Biochemist: The target is 14 kDa phosphohistidine phosphatase: MSLSAVQDVEVAHDATYKYVLVRVHAQGGAAHKDVVRGFPSAEFHADVYDKLSAEVESLGLDCECLGGGRIQHDSATKTIKVYGHSVGFGKADHSVTTEKLKAKYPDYTITHSDEGY

The starting minibinder is: MSEATLRRLRYHLKAVEIALSKPERMTPRIYRMGEDVKVALERAINGELSDEEVEAVIMSYKILLR

Every structure and binding effect we discuss is predicted by computation, not measured.

What do the binder swaps A19M and L65M do?

Structural biologist: A19, in helix 1, grazes target G88. L65, in helix 3, rests on target A46, G88 and F89, with a backbone hydrogen bond to A46. The pair brings a large predicted gain and becomes the current lead. M19 packs against target G88, and M65 keeps G88 and F89 but leaves A46. Flexible methionines may fit this target loop better, though neither swap is tested alone.

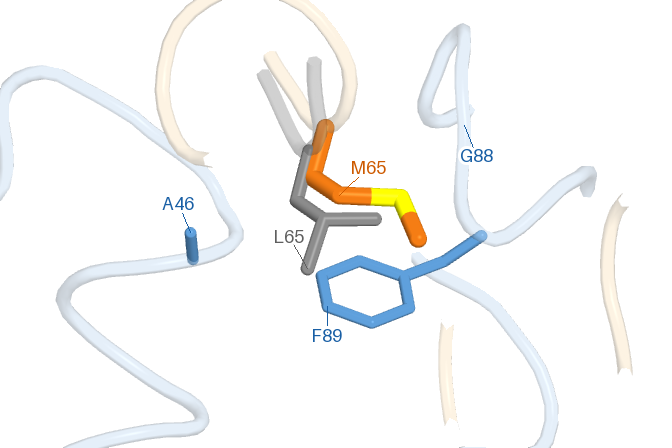
L65M beside target A46, G88 and F89, with the old side chain gray, the new one orange and target residues blue. These views use one predicted model apiece and draw its polar contacts as dashes; only those that persist from model to model count as bonds in the text.

Biochemist: What about R7Y with K62F?

Structural biologist: R7, in helix 1, forms a salt bridge with target E57. K62, in helix 3, pairs with target D47 and touches F44 and A46. Predicted binding is reduced. Both rings pack against the target, but the two salt bridges vanish, suggesting that these acidic patches prefer a positive partner.

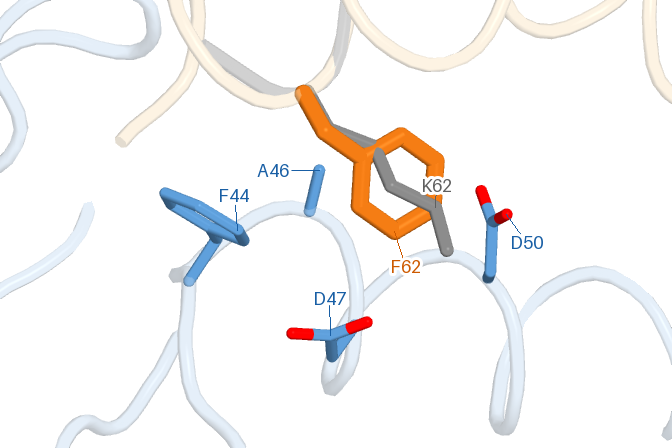
K62F with target F44, A46, D47 and D50.

Biochemist: And Y61L with R66Q?

Structural biologist: Y61, in helix 3, lies against target A46. The terminal R66 touches target F44 and V87, and its backbone bonds to H45. This candidate is a far poorer predicted binder. It has no reliable modelled placement, so contacts cannot explain why.

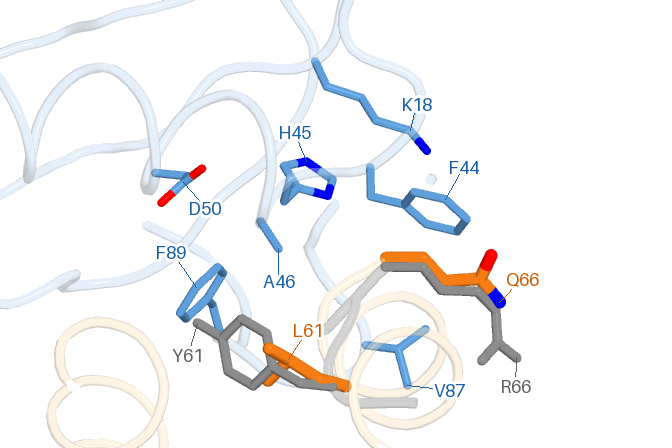
R66Q and Y61L near target F44, H45, A46 and V87.

Biochemist: How do Y11R and A15I fare in helix 1?

Structural biologist: Y11 touches target S53, E57 and C63 and hydrogen-bonds to D62, while A15 brushes target F89. The pair is computed to be unfavorable. R11 pairs with target E57, and I15 meets target Y49 and F89. However, binder R7 and K14 lose their salt bridges, which may outweigh those additions.

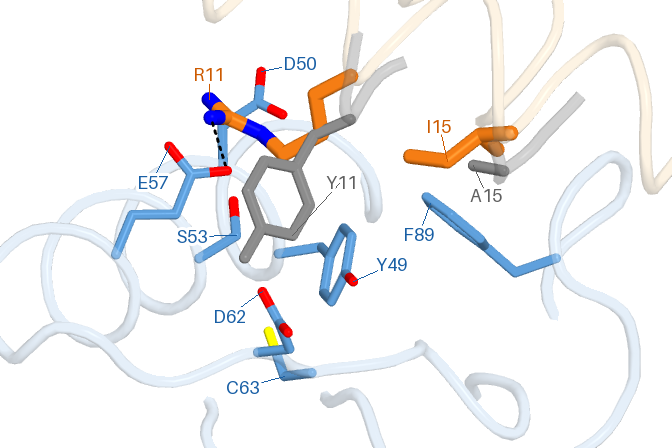
Y11R and A15I with target Y49, S53, E57, D62 and F89.

Biochemist: What happens with R7H, M65V and R66Y?

Structural biologist: The old residues meet target E57, G88/F89 and F44/V87, respectively. The result is a predicted loss. H7 makes a hydrogen bond to target E57 in place of the salt bridge, while V65 and Y66 stay engaged. Weaker charge pairing may contribute, as may binder I63 leaving target F44.

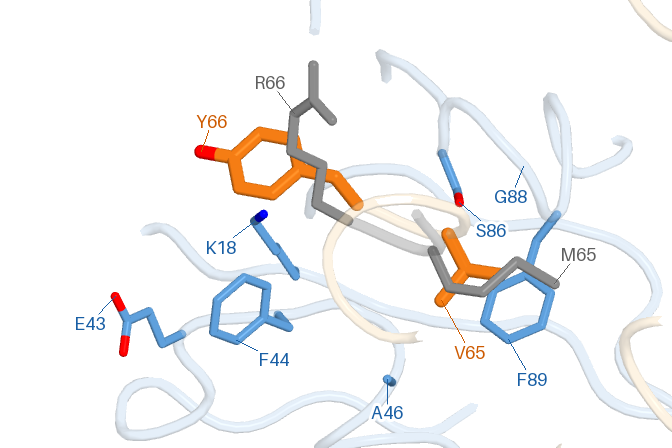
R66Y and M65V among target F44, A46, S86, G88 and F89.

Biochemist: What does L64A do alone?

Structural biologist: L64, in helix 3, shares a backbone hydrogen bond with target G88. Predicted binding is improved, and this becomes the current lead. A64 only skims target V87 and G88, but binder A15, I30 and M59 now pack against target F89, V87 and F44, respectively. Less bulk may let the surrounding surface settle closer.

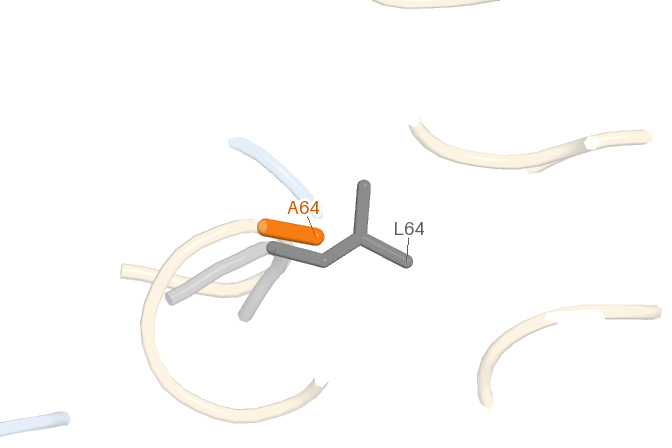
L64A, with no target residue near enough to draw.

Biochemist: How about R25E, K62L and I63K?

Structural biologist: R25, in the loop after helix 1, grazes target F89. K62 and its neighbor I63 lean on target F44, and K62 pairs with target D47. The set is predicted to be strongly deleterious. No dependable pose emerges, so blaming the lost charge pair or hydrophobic packing is conjecture.

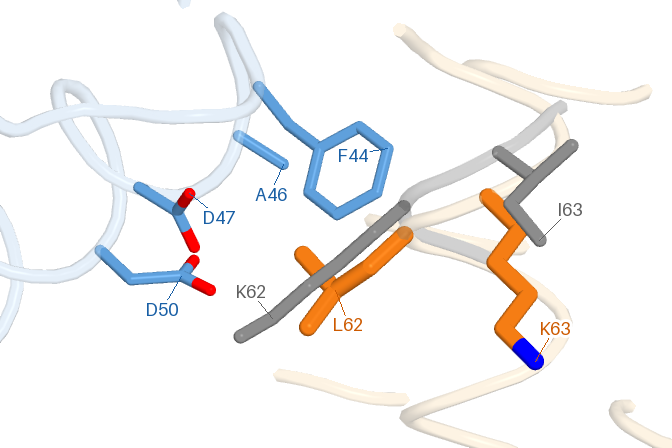
K62L and I63K near target F44, A46, D47 and D50.

Biochemist: And R8H with K62R?

Structural biologist: R8, in helix 1, forms a salt bridge with target D50, as K62 does with target D47. Predicted binding is sharply reduced. R62 keeps that bridge and adds target E43, but H8 loses its pairing, and binder M59 and I63 leave target F44. An extra charge pair apparently cannot compensate.

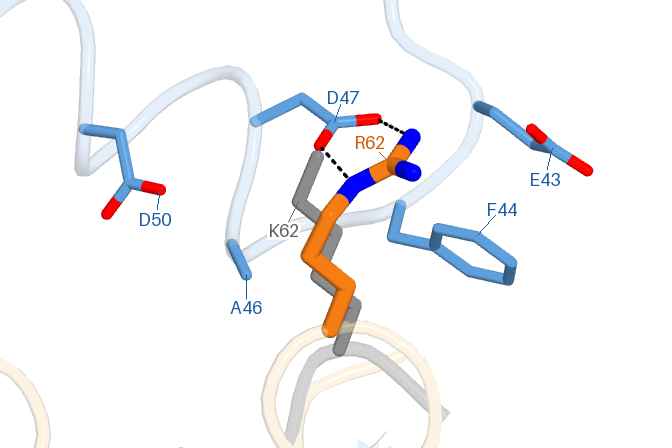
K62R with target E43, F44, A46 and D47.

Biochemist: What follows from M19Y, M65S and R66V?

Structural biologist: All three old residues contact the target loop spanning S86 to F89. There is a large predicted loss, and the binder's position becomes uncertain. Small, polar serine may replace methionine's packing poorly, but there are no trustworthy contacts to check.

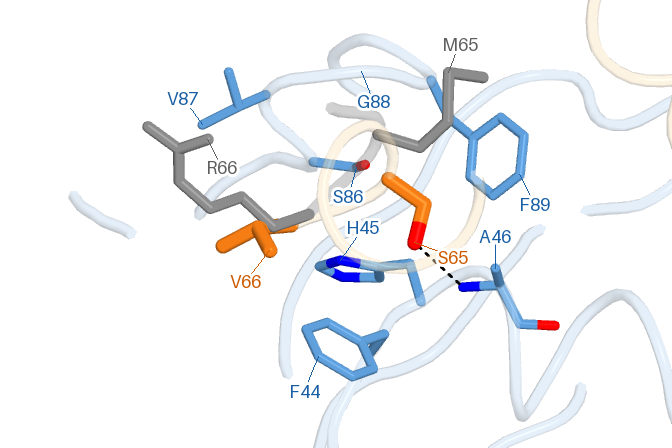
M65S and R66V near target H45, S86, V87, G88 and F89.

Biochemist: What about R7K alone?

Structural biologist: R7 lies against target E57 and pairs with its charge. The swap is predicted to be neutral, and the current lead keeps arginine. Lysine makes both interactions too, suggesting that either long, positive side chain serves.

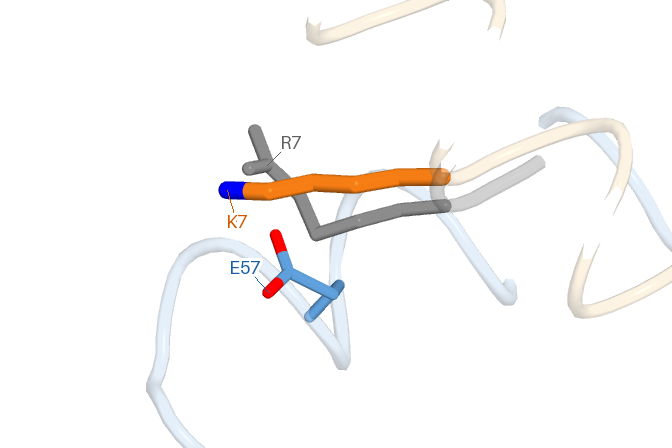
R7K beside target E57.

Biochemist: And K14L with R25M?

Structural biologist: K14, in helix 1, pairs with target D62 and hydrogen-bonds to the backbone of C63. R25 brushes target F89. This candidate is computed to be highly unfavorable. Neither replacement holds a lasting contact. Leucine cannot make lysine's polar bonds, which is plausibly the main cost.

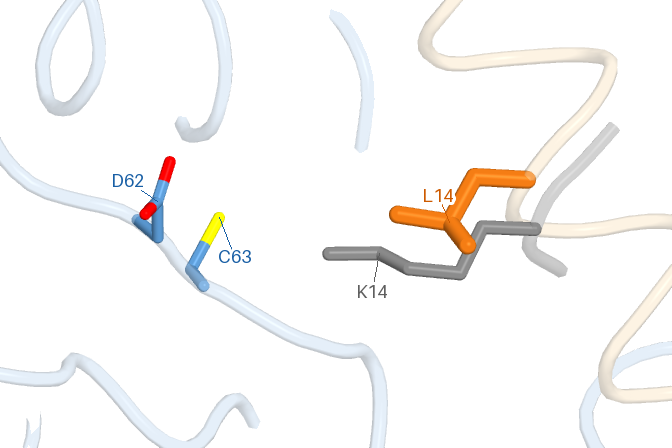
K14L with target D62 and C63.

Biochemist: How does Y11R fare alongside M26Y?

Structural biologist: Y11 touches target Y49, S53 and C63 and bonds to D62, while M26, in the binder's loop, has no stable partner. This is a better predicted binder and becomes the current lead. R11 bridges target D50 and E57, and Y26 packs against target G88 and hydrogen-bonds to its backbone. Since Y11R also appears in a predicted loss, either Y26 supplies the benefit or arginine's value depends on context.

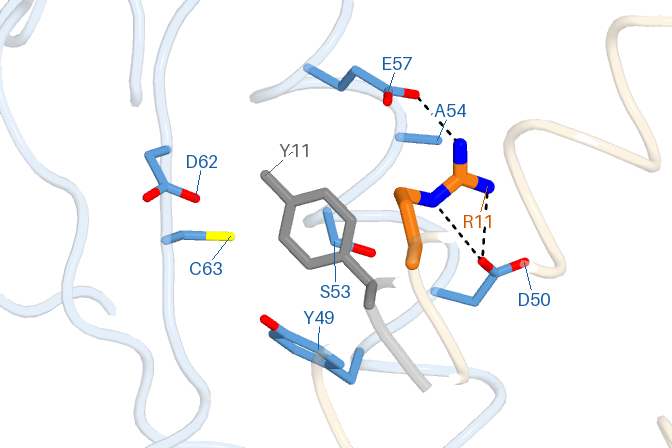
Y11R among target D50, S53, A54 and E57.

Biochemist: What about Y26M with K62V?

Structural biologist: Y26 holds target G88, and K62 meets target F44, A46 and D47. Predicted binding is greatly reduced. M26 disengages, and V62 retains only target F44. Losing both a hydrogen bond and a salt bridge probably outweighs new polar contacts elsewhere.

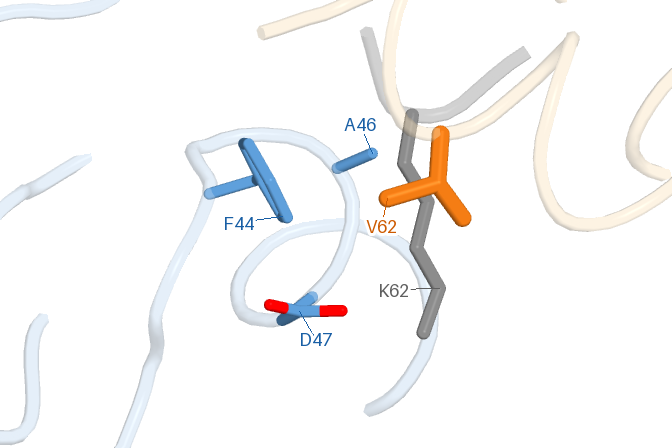
K62V beside target F44, A46 and D47.

Biochemist: What do K14A and M65A do?

Structural biologist: K14 bonds to target D62 and C63, while M65 covers target G88 and F89. The predicted loss is large. A14 has no steady partner, and A65 keeps target F89 and gains a backbone bond to A46 but gives up S86 and G88. Alanine seems too short to do either job fully.

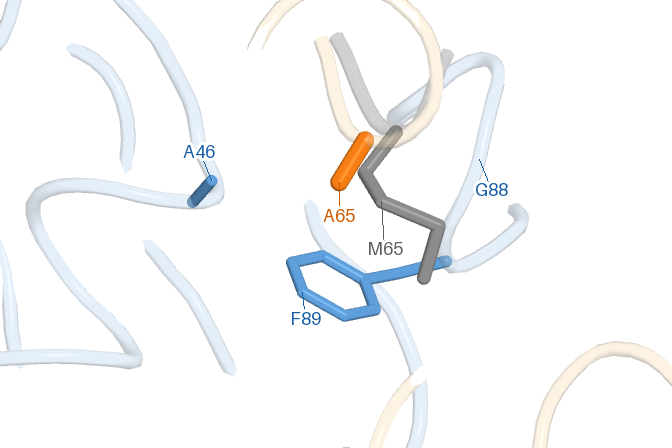
M65A with target A46, G88 and F89.

Biochemist: And M19F with Y26E?

Structural biologist: Both old residues rest on target G88. The combination is computed to be very unfavorable. F19 stays there, but E26 shifts to target V87 without the hydrogen bond, and binder K14 loses its salt bridge. A carboxylate may suit this largely nonpolar loop less well than tyrosine does.

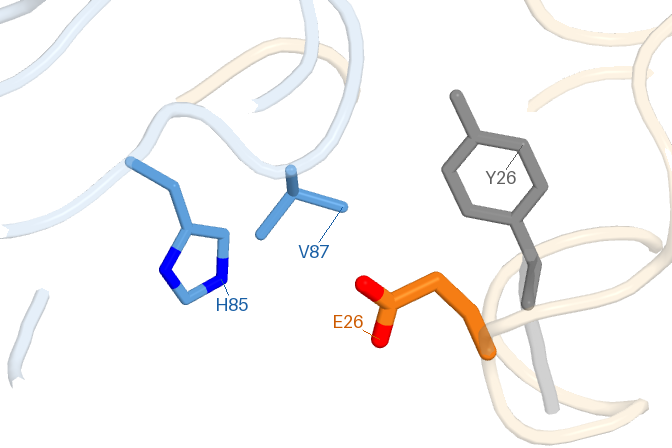
Y26E near target H85 and V87, with the old binder laid onto the new pose.

Biochemist: How about R25P, Y26F and Y61R?

Structural biologist: R25 skims target F89, Y26 bonds to target G88, and Y61 sits on target A46. This is a much poorer predicted binder, with no clear docking position. Proline could distort the loop, phenylalanine lacks the hydroxyl, and arginine brings charge to a nonpolar contact, but these are only possibilities.

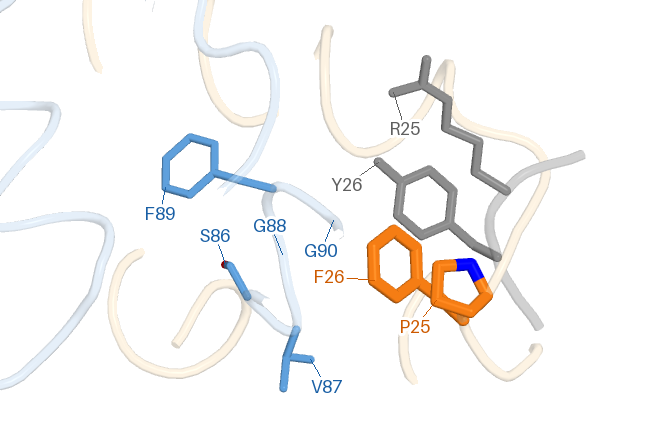
Y26F and R25P by target S86, V87, G88, F89 and G90.

Biochemist: What happens with R25W, I30V and Y61F?

Structural biologist: R25 lightly touches target F89, I30 in helix 2 meets target V87, and Y61 meets target A46. The trio is predicted to be beneficial and becomes the current lead. W25 lies on target G90, V30 retains its partner, and F61 reaches both target A46 and F89. Broader aromatic packing is a likely reason, though no single swap can take the credit.

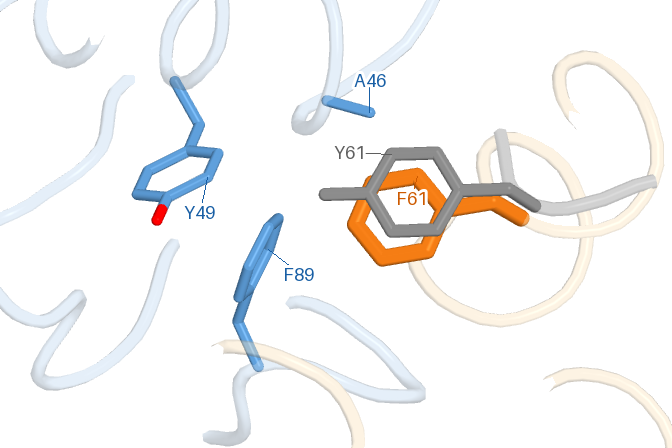
Y61F with target A46, Y49 and F89.

Biochemist: And R8T, A64K and R66G?

Structural biologist: R8 pairs with target D50, A64 shares a backbone bond with target G88, and R66 covers target F44 and V87. Predicted binding is steeply reduced. T8 and K64 make only glancing contact, and G66 has just a backbone bond to target H45. Lost charge pairing and packing may both matter.

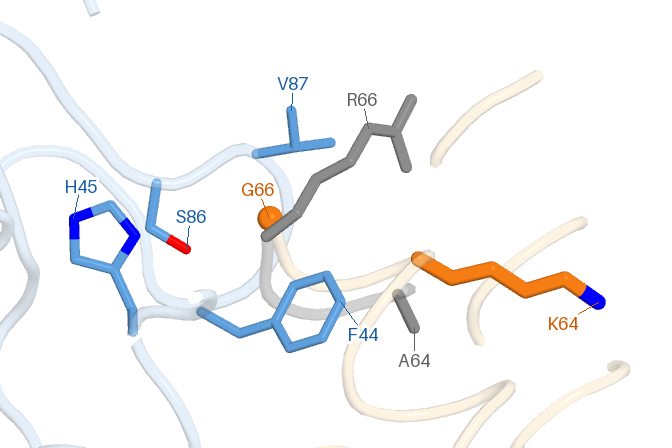
R66G and A64K near target F44, H45, S86 and V87.

Biochemist: What about R8E, F61V and M65A?

Structural biologist: R8 pairs with target D50, while F61 and M65 both press on target F89. The set is predicted to be severely deleterious and yields no credible pose. Repulsion from target D50 and reduced hydrophobic bulk are reasonable guesses from chemistry alone.

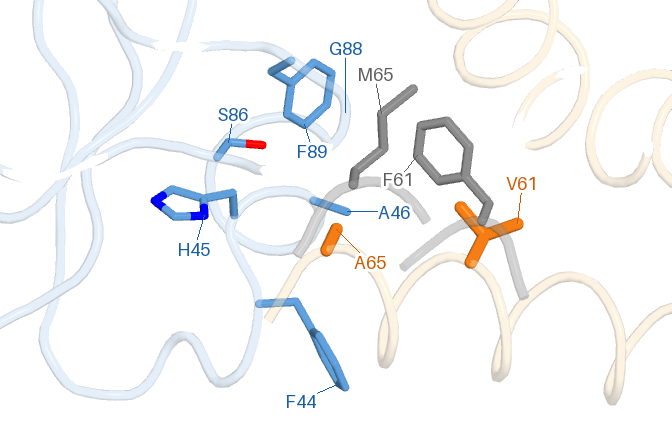
M65A and F61V near target A46, G88 and F89, with the variant laid onto the earlier design's pose.

Biochemist: Which candidate ranks highest overall?

Structural biologist: The one carrying Y11R, A19M, R25W, M26Y, I30V, Y61F, L64A and L65M, a far better predicted binder than the start: MSEATLRRLRRHLKAVEIMLSKPEWYTPRVYRMGEDVKVALERAINGELSDEEVEAVIMSFKIAMR

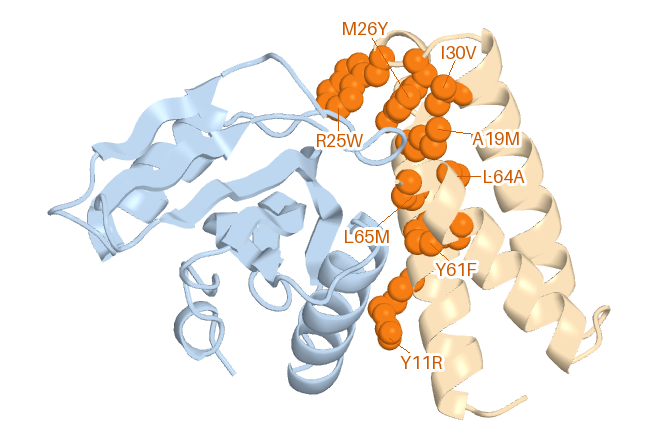
The final complex, with the target pale blue, the binder pale orange and side chains that differ from the start as orange spheres.

Biochemist: So what does this target want from a binder?

Structural biologist: The predictions favor positive side chains facing its acids: binder R8 at target D50, K14 at target D62, K62 at target D47 and, less certainly, R11 at target E57. Binder position 7 accepts arginine or lysine.

Around the target loop from V87 to G90, they favor hydrophobic and aromatic packing from binder M19, W25, Y26, V30, F61 and M65, with Y26 adding a hydrogen bond. Glycines leave the target backbone accessible, which may explain why large side chains fit there. Binder M59, I63 and R66 cover target F44, and position 64 does better with alanine than leucine.

The predictions argue against removing the charges at binder 8, 14 and 62, dropping the rings at 26 and 61, shrinking M65 or replacing R66. Most of those swaps come in groups, so each position's share remains an inference.